# Reading a nanobody interface with quinol monooxygenase

The target is a quinol monooxygenase from Nitrobacteraceae: MIYVVATLSVKPEARAELMEAAKACIAETRKEAGNIAYDLHESVTDPTRMVFVEQWENAEALVPHRTQEHMKTFGRVAVKCFSAPPKIEIITPADVVVR

The starting binder is a nanobody (VHH): EVQLVESGGGLVQPGRSLTLSCAASGFTIDDEFMTWYRQAPGKQRELVAFIYFDQGKYADSVKGRFTISRDNAKNSIYLQMNSLRPEDTALYYCAATIISVLRPGRNGVYWGQGTQVTVSS

Computed backbone of the complex, before any changes:
């Protein structure tokens, strides 16, 4: 099981467009084999910051995800909205305790 | 081993053009964000352009003059620089953020050594 955190740098005037495009990408990603969770979050303190928090069953599930048509469609909108390339972190947890 | 090698820099007169190349090895560029940065003497490194699949994005200072492109068959990106100005003088770097869950030791931001562009009379 792995987590992915993708931190986006988004121009303030482009936030609404990015969020609208993200809805379709989120819906399609959640149908992919091996996706456990996938959602876009806004920073409450930085209007330029948005973060995808994702959970996947294994590394192999991420390989086909990166080239899915919904990812390409989202990417074409998102690049126009970004002020910089996203920072992407792939996390293999040592332990996960759920309360 | 991941490497990025820039080439194509040089001394040119204002108003002229140059094409920079960045050849990547040790990974495929096909689904990665690929970026050009530049750093002028005494200044902070700044973003020039980045490309993801077929979409390029540019800093305001170069928009309309510079074009980023990619050739997946040659595993390379390019920066076409037109209408060069003295303020474009800088060391230009290619950068990539590599994300591989199958080989996590390779993950990170990689930089080339840079290629110098000098725009002067």
């Amino acid at each position: 099981m792995i987590y992915v955190v993708a931190t986006l740098s988004v121009k303030p005037e482009a936030r609404a467009e990015l969020m609208e495009a993200a809805k379709a990408c989120i819906a399609e990603t959640r149908k992919e084999a091996g996706n456990i969770a996938y959602d876009l979050h806004e920073s409450v303190t930085d209007p330029t910051r948005m973060v995808f928090v994702e959970q996947w069953e294994n590394a192999e599930a991420l390989v086909p995800h990166r080239t899915q048509e919904h990812m390409k469609t989202f990417g074409r909108v998102a690049v126009k909205c970004f002020s910089a390339p996203p920072k992407i972190e792939i996390i293999t947890p040592a332990d996960v305790v759920v309360r | 081993e991941v490497q990025l090698v820039e080439s194509g820099g040089g001394l040119v007169q204002p108003g002229r053009s140059l094409t920079l190349s960045c050849a990547a090895s040790g990974f495929t560029i096909d689904d990665e964000f690929m970026t050009w940065y530049r750093q002028a003497p005494g200044k902070q490194r700044e973003l020039v352009a980045f490309i993801y699949f077929d979409q390029g994005k540019y800093a305001d200072s170069v928009k309309g003059r510079f074009t980023i492109s990619r050739d997946n068959a040659k595993n390379s990106i390019y920066l076409q620089m037109n209408s060069l100005r003295p303020e474009d003088t800088a060391l230009y770097y290619c950068a990539a953020t590599i994300i591989s869950v199958l080989r996590p030791g390779r993950n990170g931001v990689y930089w080339g050594q840079g290629t110098q562009v000098t725009v002067s009379s």

The site on the target combines a helical surface between Ala59 and Lys80, a loop from Phe82 to Pro86, and a strand carrying Ile88 and Ile90. It mixes nonpolar side chains with basic ones, including Lys11, Arg66, Lys72 and Arg76. Numbering is sequential along each chain and follows no antibody scheme.

All structures and binding outcomes here are predictions, with no measured affinities behind them. Each mutant is made from and compared with the template, the best design so far.

## CDR2 and the helix-to-loop surface

What does F50Y, which adds a hydroxyl to a CDR2 ring, do to binding?

Result: A predicted loss. Binder Phe50 lies against target Ala84 and Pro85, whereas tyrosine meets Val79 and Pro85. Binder Lys57 also loses its hydrogen bond to the backbone of target Lys80, so accommodating the hydroxyl may disturb the neighbouring fit.

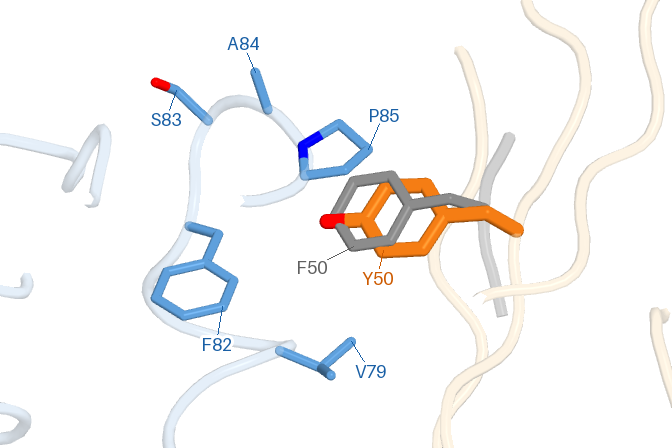
F50Y beside target Val79 and Phe82 to Pro85, with the old side chain gray, the new one orange and target residues blue. The close-ups each come from a single predicted structure, whose polar contacts are dashed; the text counts only contacts that most of the models share.

How does the binder respond to Y52V, also in CDR2?

Result: The predicted loss is large. Binder Tyr52 covers target Gly75 and Val79, but the valine mutant cannot be placed reliably on the target. Glycine leaves an open patch on a helix, which a long, flat ring probably fills better than a short, branched side chain.

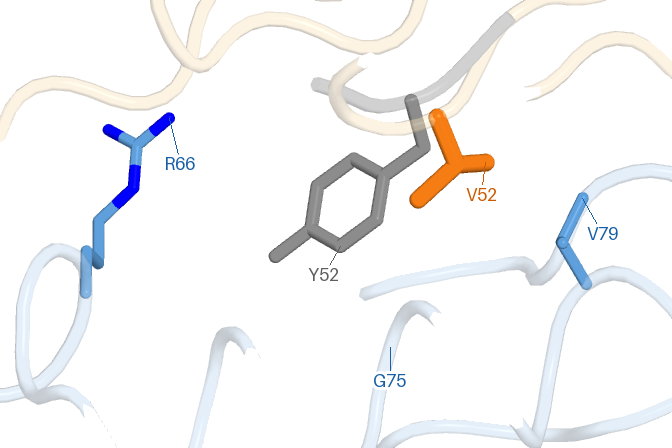
Y52V with target Arg66, Gly75 and Val79.

What follows when F50I exchanges a ring for an aliphatic side chain?

Result: Predicted binding is about level, and the template keeps Phe50. Isoleucine retains target Ala84 and Pro85 and adds Val79, suggesting that a nonpolar group can serve here without being aromatic. Elsewhere, binder Phe33, Lys57 and Leu102 lose their respective contacts with target Pro85, Lys80 and Glu60. Because the Lys80 hydrogen bond goes here too, its absence alone is unlikely to explain F50Y.

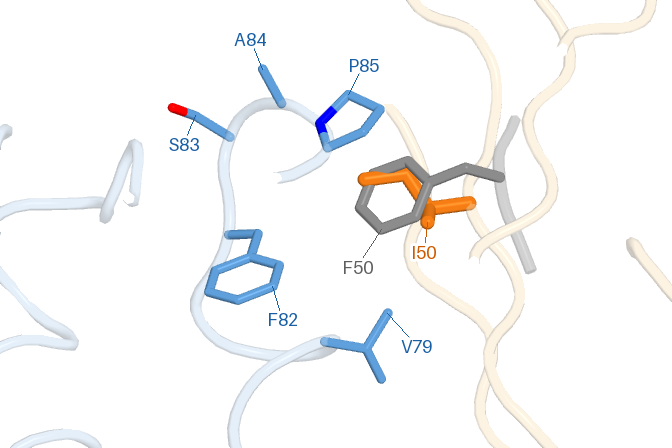
F50I next to target Val79 and Phe82 to Pro85.

What is the effect of D54W in CDR2?

Result: It brings a large predicted loss. Binder Asp54 only grazes target Arg76, yet with tryptophan no dependable binding arrangement emerges. That faint contact does not explain the result, although added bulk, lost negative charge or an altered loop shape could contribute.

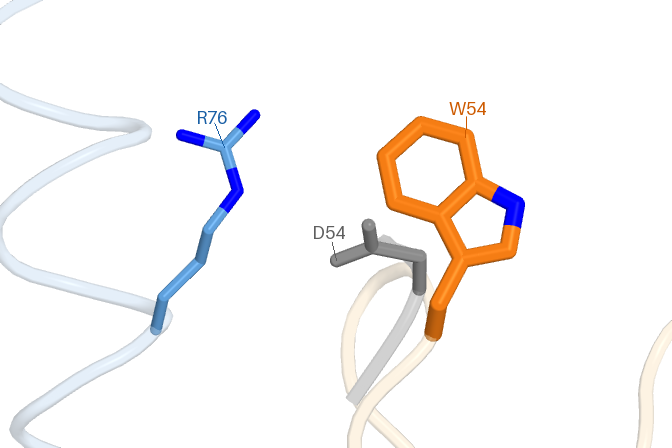
D54W near target Arg76.

## CDR3 and CDR1 across the helices and proline pair

How does L102T, a smaller and more polar choice in CDR3, fare?

Result: There is essentially no predicted change, and Leu102 stays in the template. Leucine touches target Glu60 and Val63, while threonine finds no lasting partner. Those contacts seem to contribute little.

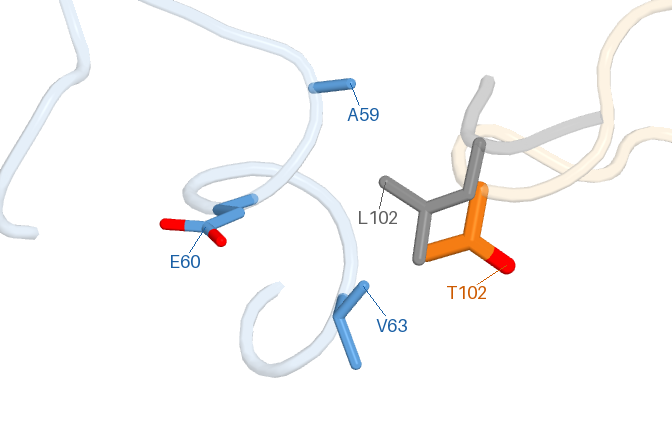
L102T with target Ala59, Glu60 and Val63.

In CDR1, what happens with F33V?

Result: A loss is predicted. The ring of binder Phe33 rests against target Phe82, Pro85 and Pro86, and with valine the binder's placement becomes uncertain. Aromatic faces pair well with proline and phenylalanine rings, an interaction that valine probably cannot replace.

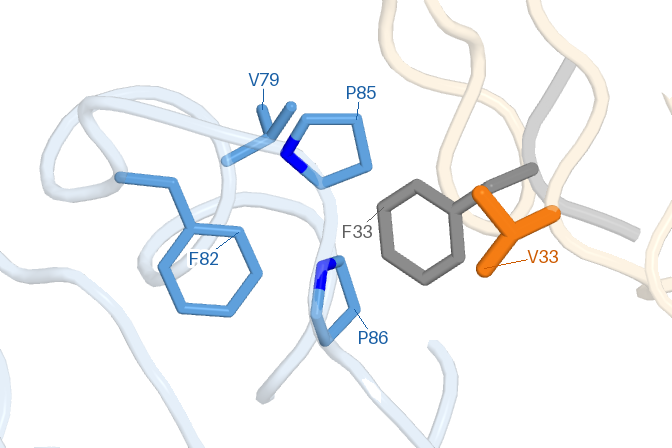
F33V facing target Val79, Phe82, Pro85 and Pro86.

What if F33G removes that side chain altogether?

Result: This too is a predicted loss. Glycine has no side chain to offer target Phe82 and the two prolines, and the modelled complex is again unreliable. Extra flexibility in CDR1 may also play a part.

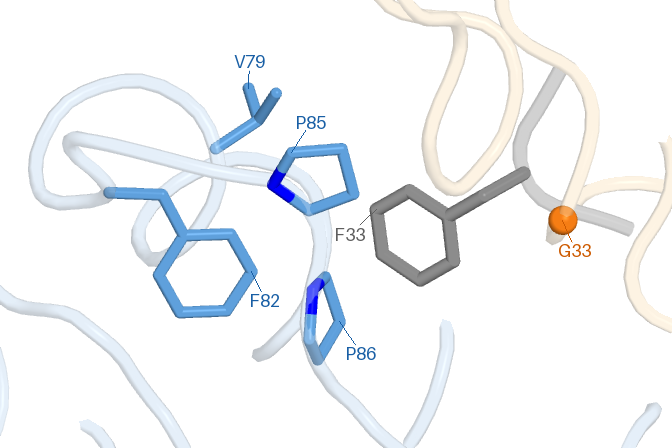
F33G with target Val79, Phe82, Pro85 and Pro86.

How does V101Y, which places a ring in CDR3, compare with the template?

Result: The two are about equal in predicted binding, so the template keeps Val101. Valine contacts target Ala59, Leu62 and Ile90, and tyrosine keeps the last two while trading Ala59 for Arg66. Binder Phe50 also reaches target Phe82. Position 101 appears to have room for bulk without rewarding it.

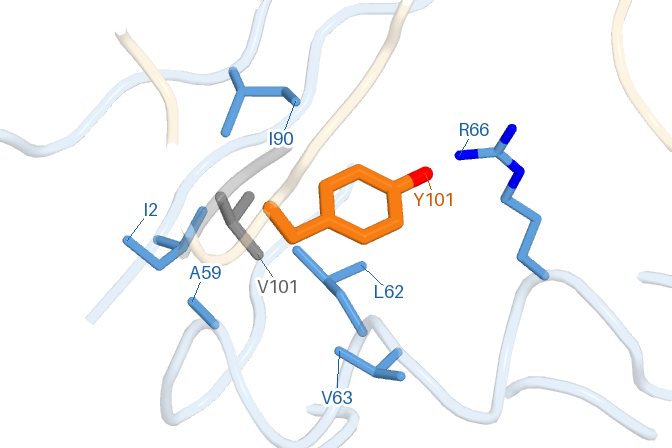
V101Y among target Ala59, Leu62, Val63, Arg66 and Ile90.

Where does F33A, with a methyl group in place of the CDR1 ring, leave the binder?

Result: The mutant shows a large predicted loss. It has no convincing bound position, presumably because alanine cannot span target Phe82, Pro85 and Pro86 as phenylalanine does. The contacts do not explain why it fares worse than glycine.

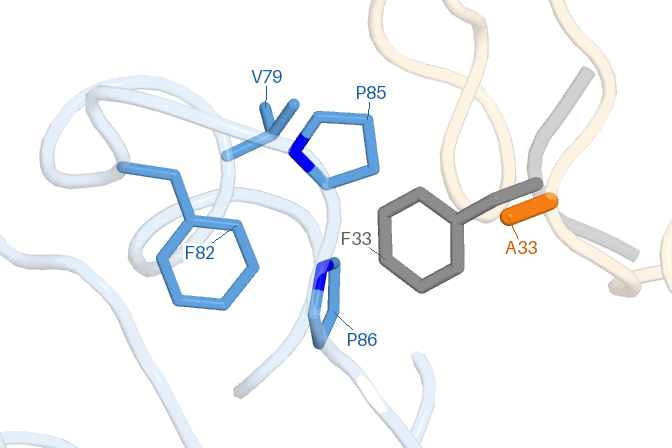
F33A opposite target Val79, Phe82, Pro85 and Pro86.

What does F33W do at the same position?

Result: A predicted gain, and this mutant becomes the template. Tryptophan keeps the contacts with target Phe82, Pro85 and Pro86 and extends to Val79. Binder Phe50 adds contacts with target Phe82 and Ser83, and binder Asp31 settles against target Arg66. The broader ring probably fills the nonpolar space between helix and loop more completely.

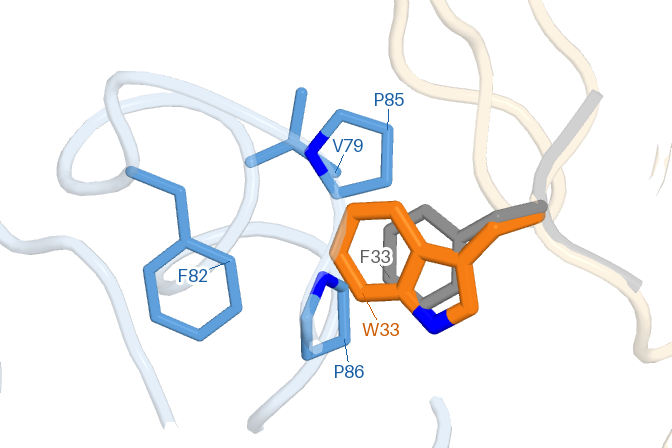
F33W alongside target Val79, Phe82, Pro85 and Pro86.

## The surface around target Val79

With Trp33 now in the template, how does Y52I fare in CDR2?

Result: A large loss is predicted. Where binder Tyr52 lies over target Gly75 and Val79, isoleucine leaves the binder without a well-defined placement. Hydrophobic character alone seems insufficient, which points to the shape or reach of tyrosine.

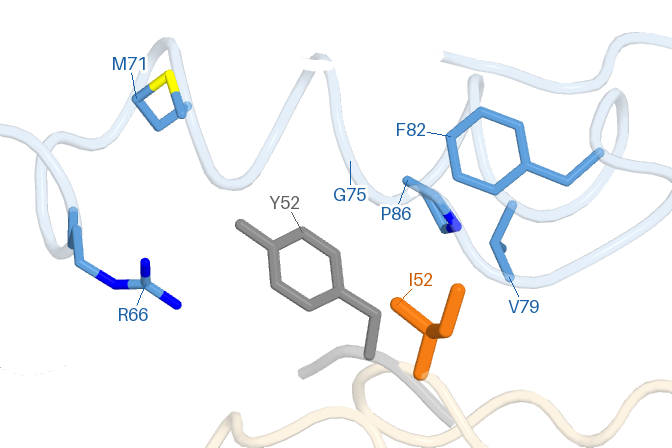
Y52I with target Arg66, Met71, Gly75, Val79, Phe82 and Pro86.

What about Y52S, which offers a hydroxyl on a short side chain?

Result: Again the predicted loss is large. No trustworthy complex emerges once serine replaces the ring over target Gly75 and Val79. Valine, isoleucine and serine all lack that ring, making it the likely requirement, though none of them isolates the role of tyrosine's hydroxyl.

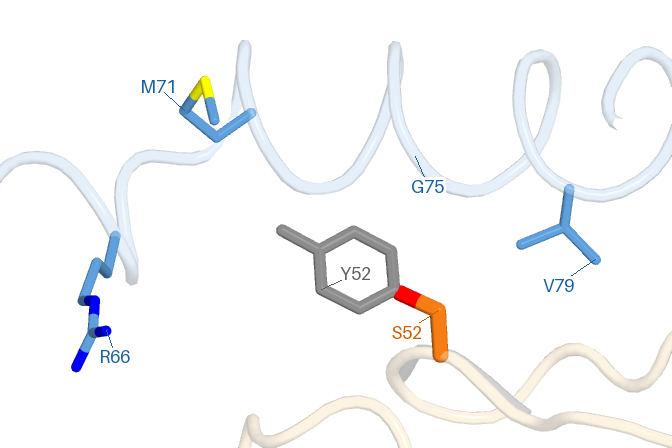
Y52S near target Arg66, Met71, Gly75 and Val79.

What comes of W33I in CDR1?

Result: The mutation causes a large predicted loss. Of tryptophan's target partners, Val79, Phe82, Pro85 and Pro86, isoleucine retains only Pro86. Binder Asp31 loses its backbone hydrogen bond with target Arg66 and a contact with Thr67, while binder Phe50 parts from target Ser83. The large ring may therefore help seat other residues as well.

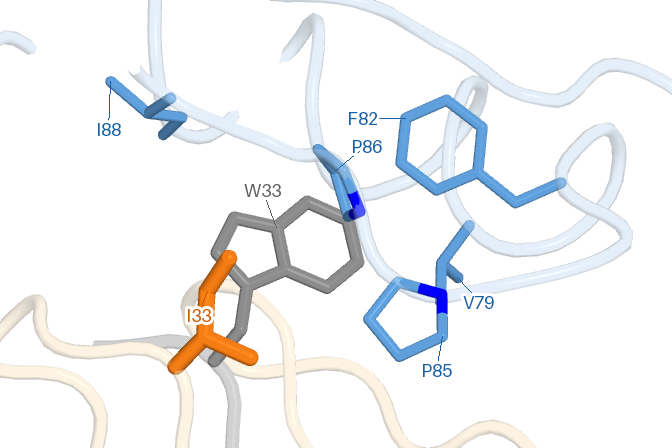
W33I beside target Val79, Phe82, Pro85, Pro86 and Ile88.

## The CDR loops along the helical face

How does S100G, in CDR3, affect binding?

Result: It gives a large predicted gain, and the template now carries both F33W and S100G. Binder Ser100 has no consistent target contact, and glycine only brushes target Leu62 and Ile90. The clearer changes are in CDR1. Binder Asp31 gives up its salt bridge, backbone hydrogen bond and packing with target Arg66, and instead lies against target Lys72 in a new salt bridge. Binder Trp33 also reaches target Ala78.

Glycine allows backbone shapes and close approaches that serine disfavors, so it may let the whole binder settle differently. Its own faint contacts hardly account for the outcome.

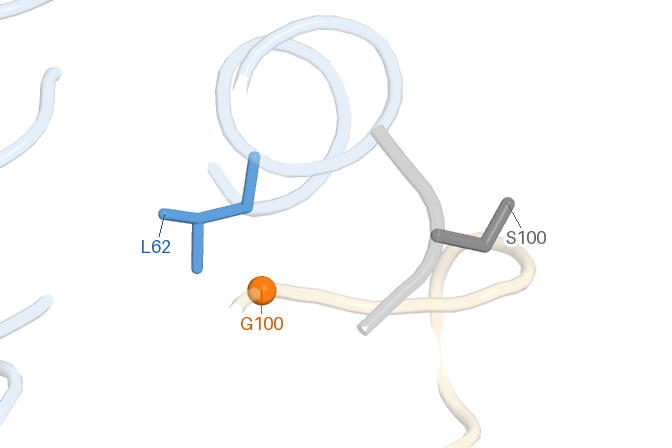
S100G near target Leu62, with the old binder overlaid on the new pose.

What happens when Q55E puts a negative charge in CDR2?

Result: Predicted binding holds steady, and the template keeps Gln55. In this template glutamine leans on target Val79 and Lys80, and glutamate does the same. No salt bridge appears despite the nearby lysine, so the charge seems to add little.

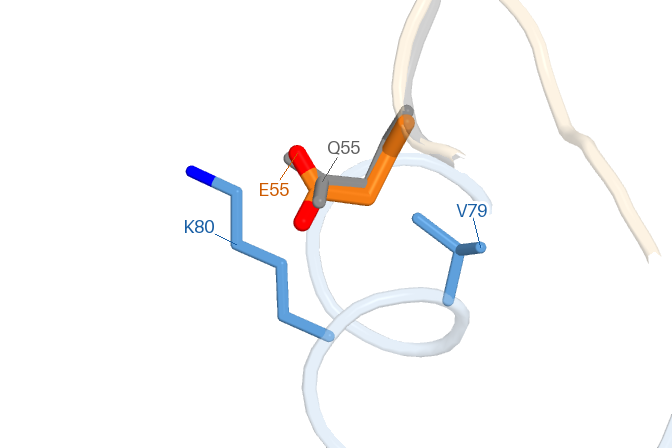
Q55E with target Val79 and Lys80.

With Gly100 in the binder, what is the effect of W33F, which restores the starting CDR1 residue?

Result: A predicted loss, so tryptophan stays. Both rings touch target Val79, Phe82 and Pro86, but phenylalanine contacts Pro85 where tryptophan reaches Ala78. Binder Ile99 also loses contact with target Ile88. Tryptophan is thus preferred with either serine or glycine at binder position 100, plausibly for its greater reach toward the helix.

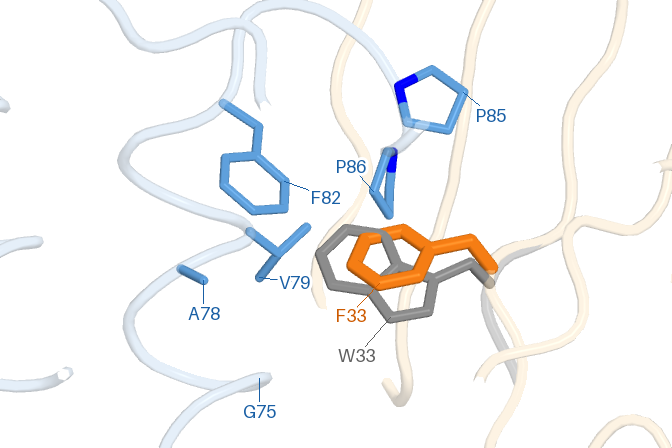
W33F among target Gly75, Ala78, Val79, Phe82, Pro85 and Pro86.

## The whole interface

The best design overall carries F33W and S100G: EVQLVESGGGLVQPGRSLTLSCAASGFTIDDEWMTWYRQAPGKQRELVAFIYFDQGKYADSVKGRFTISRDNAKNSIYLQMNSLRPEDTALYYCAATIIGVLRPGRNGVYWGQGTQVTVSS

It shows a large predicted gain over the starting nanobody, and its interface is modelled with confidence.

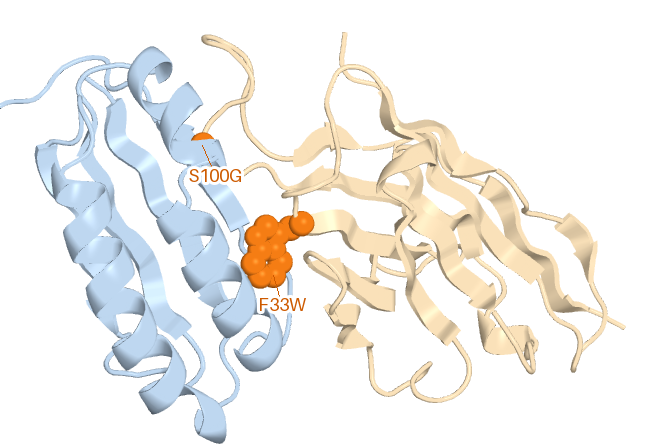
The final complex, with the target pale blue, the binder pale orange and the F33W and S100G positions as orange spheres.

The predictions favor a binder that covers the target's nonpolar helix-to-loop surface with aromatic rings. Binder position 33 does best with tryptophan, against target Ala78, Val79, Phe82 and Pro86. Position 52 favors tyrosine over target Gly75, Arg76 and Val79. Position 50 suits a nonpolar side chain, either phenylalanine or isoleucine, beside target Ala84 and Pro85. In CDR3, glycine is strongly preferred to serine at position 100, probably for the fit it allows elsewhere.

Around this core, binder Asp31 and Glu32 form modelled salt bridges with target Lys72 and Arg66 respectively, and binder Lys57 hydrogen-bonds to the target backbone, although no mutant tests these positions directly. Binder positions 55, 101 and 102 tolerate the mutations tried without benefiting. The predictions argue against small or branched side chains at binder positions 33 and 52, tyrosine at 50 and tryptophan at 54.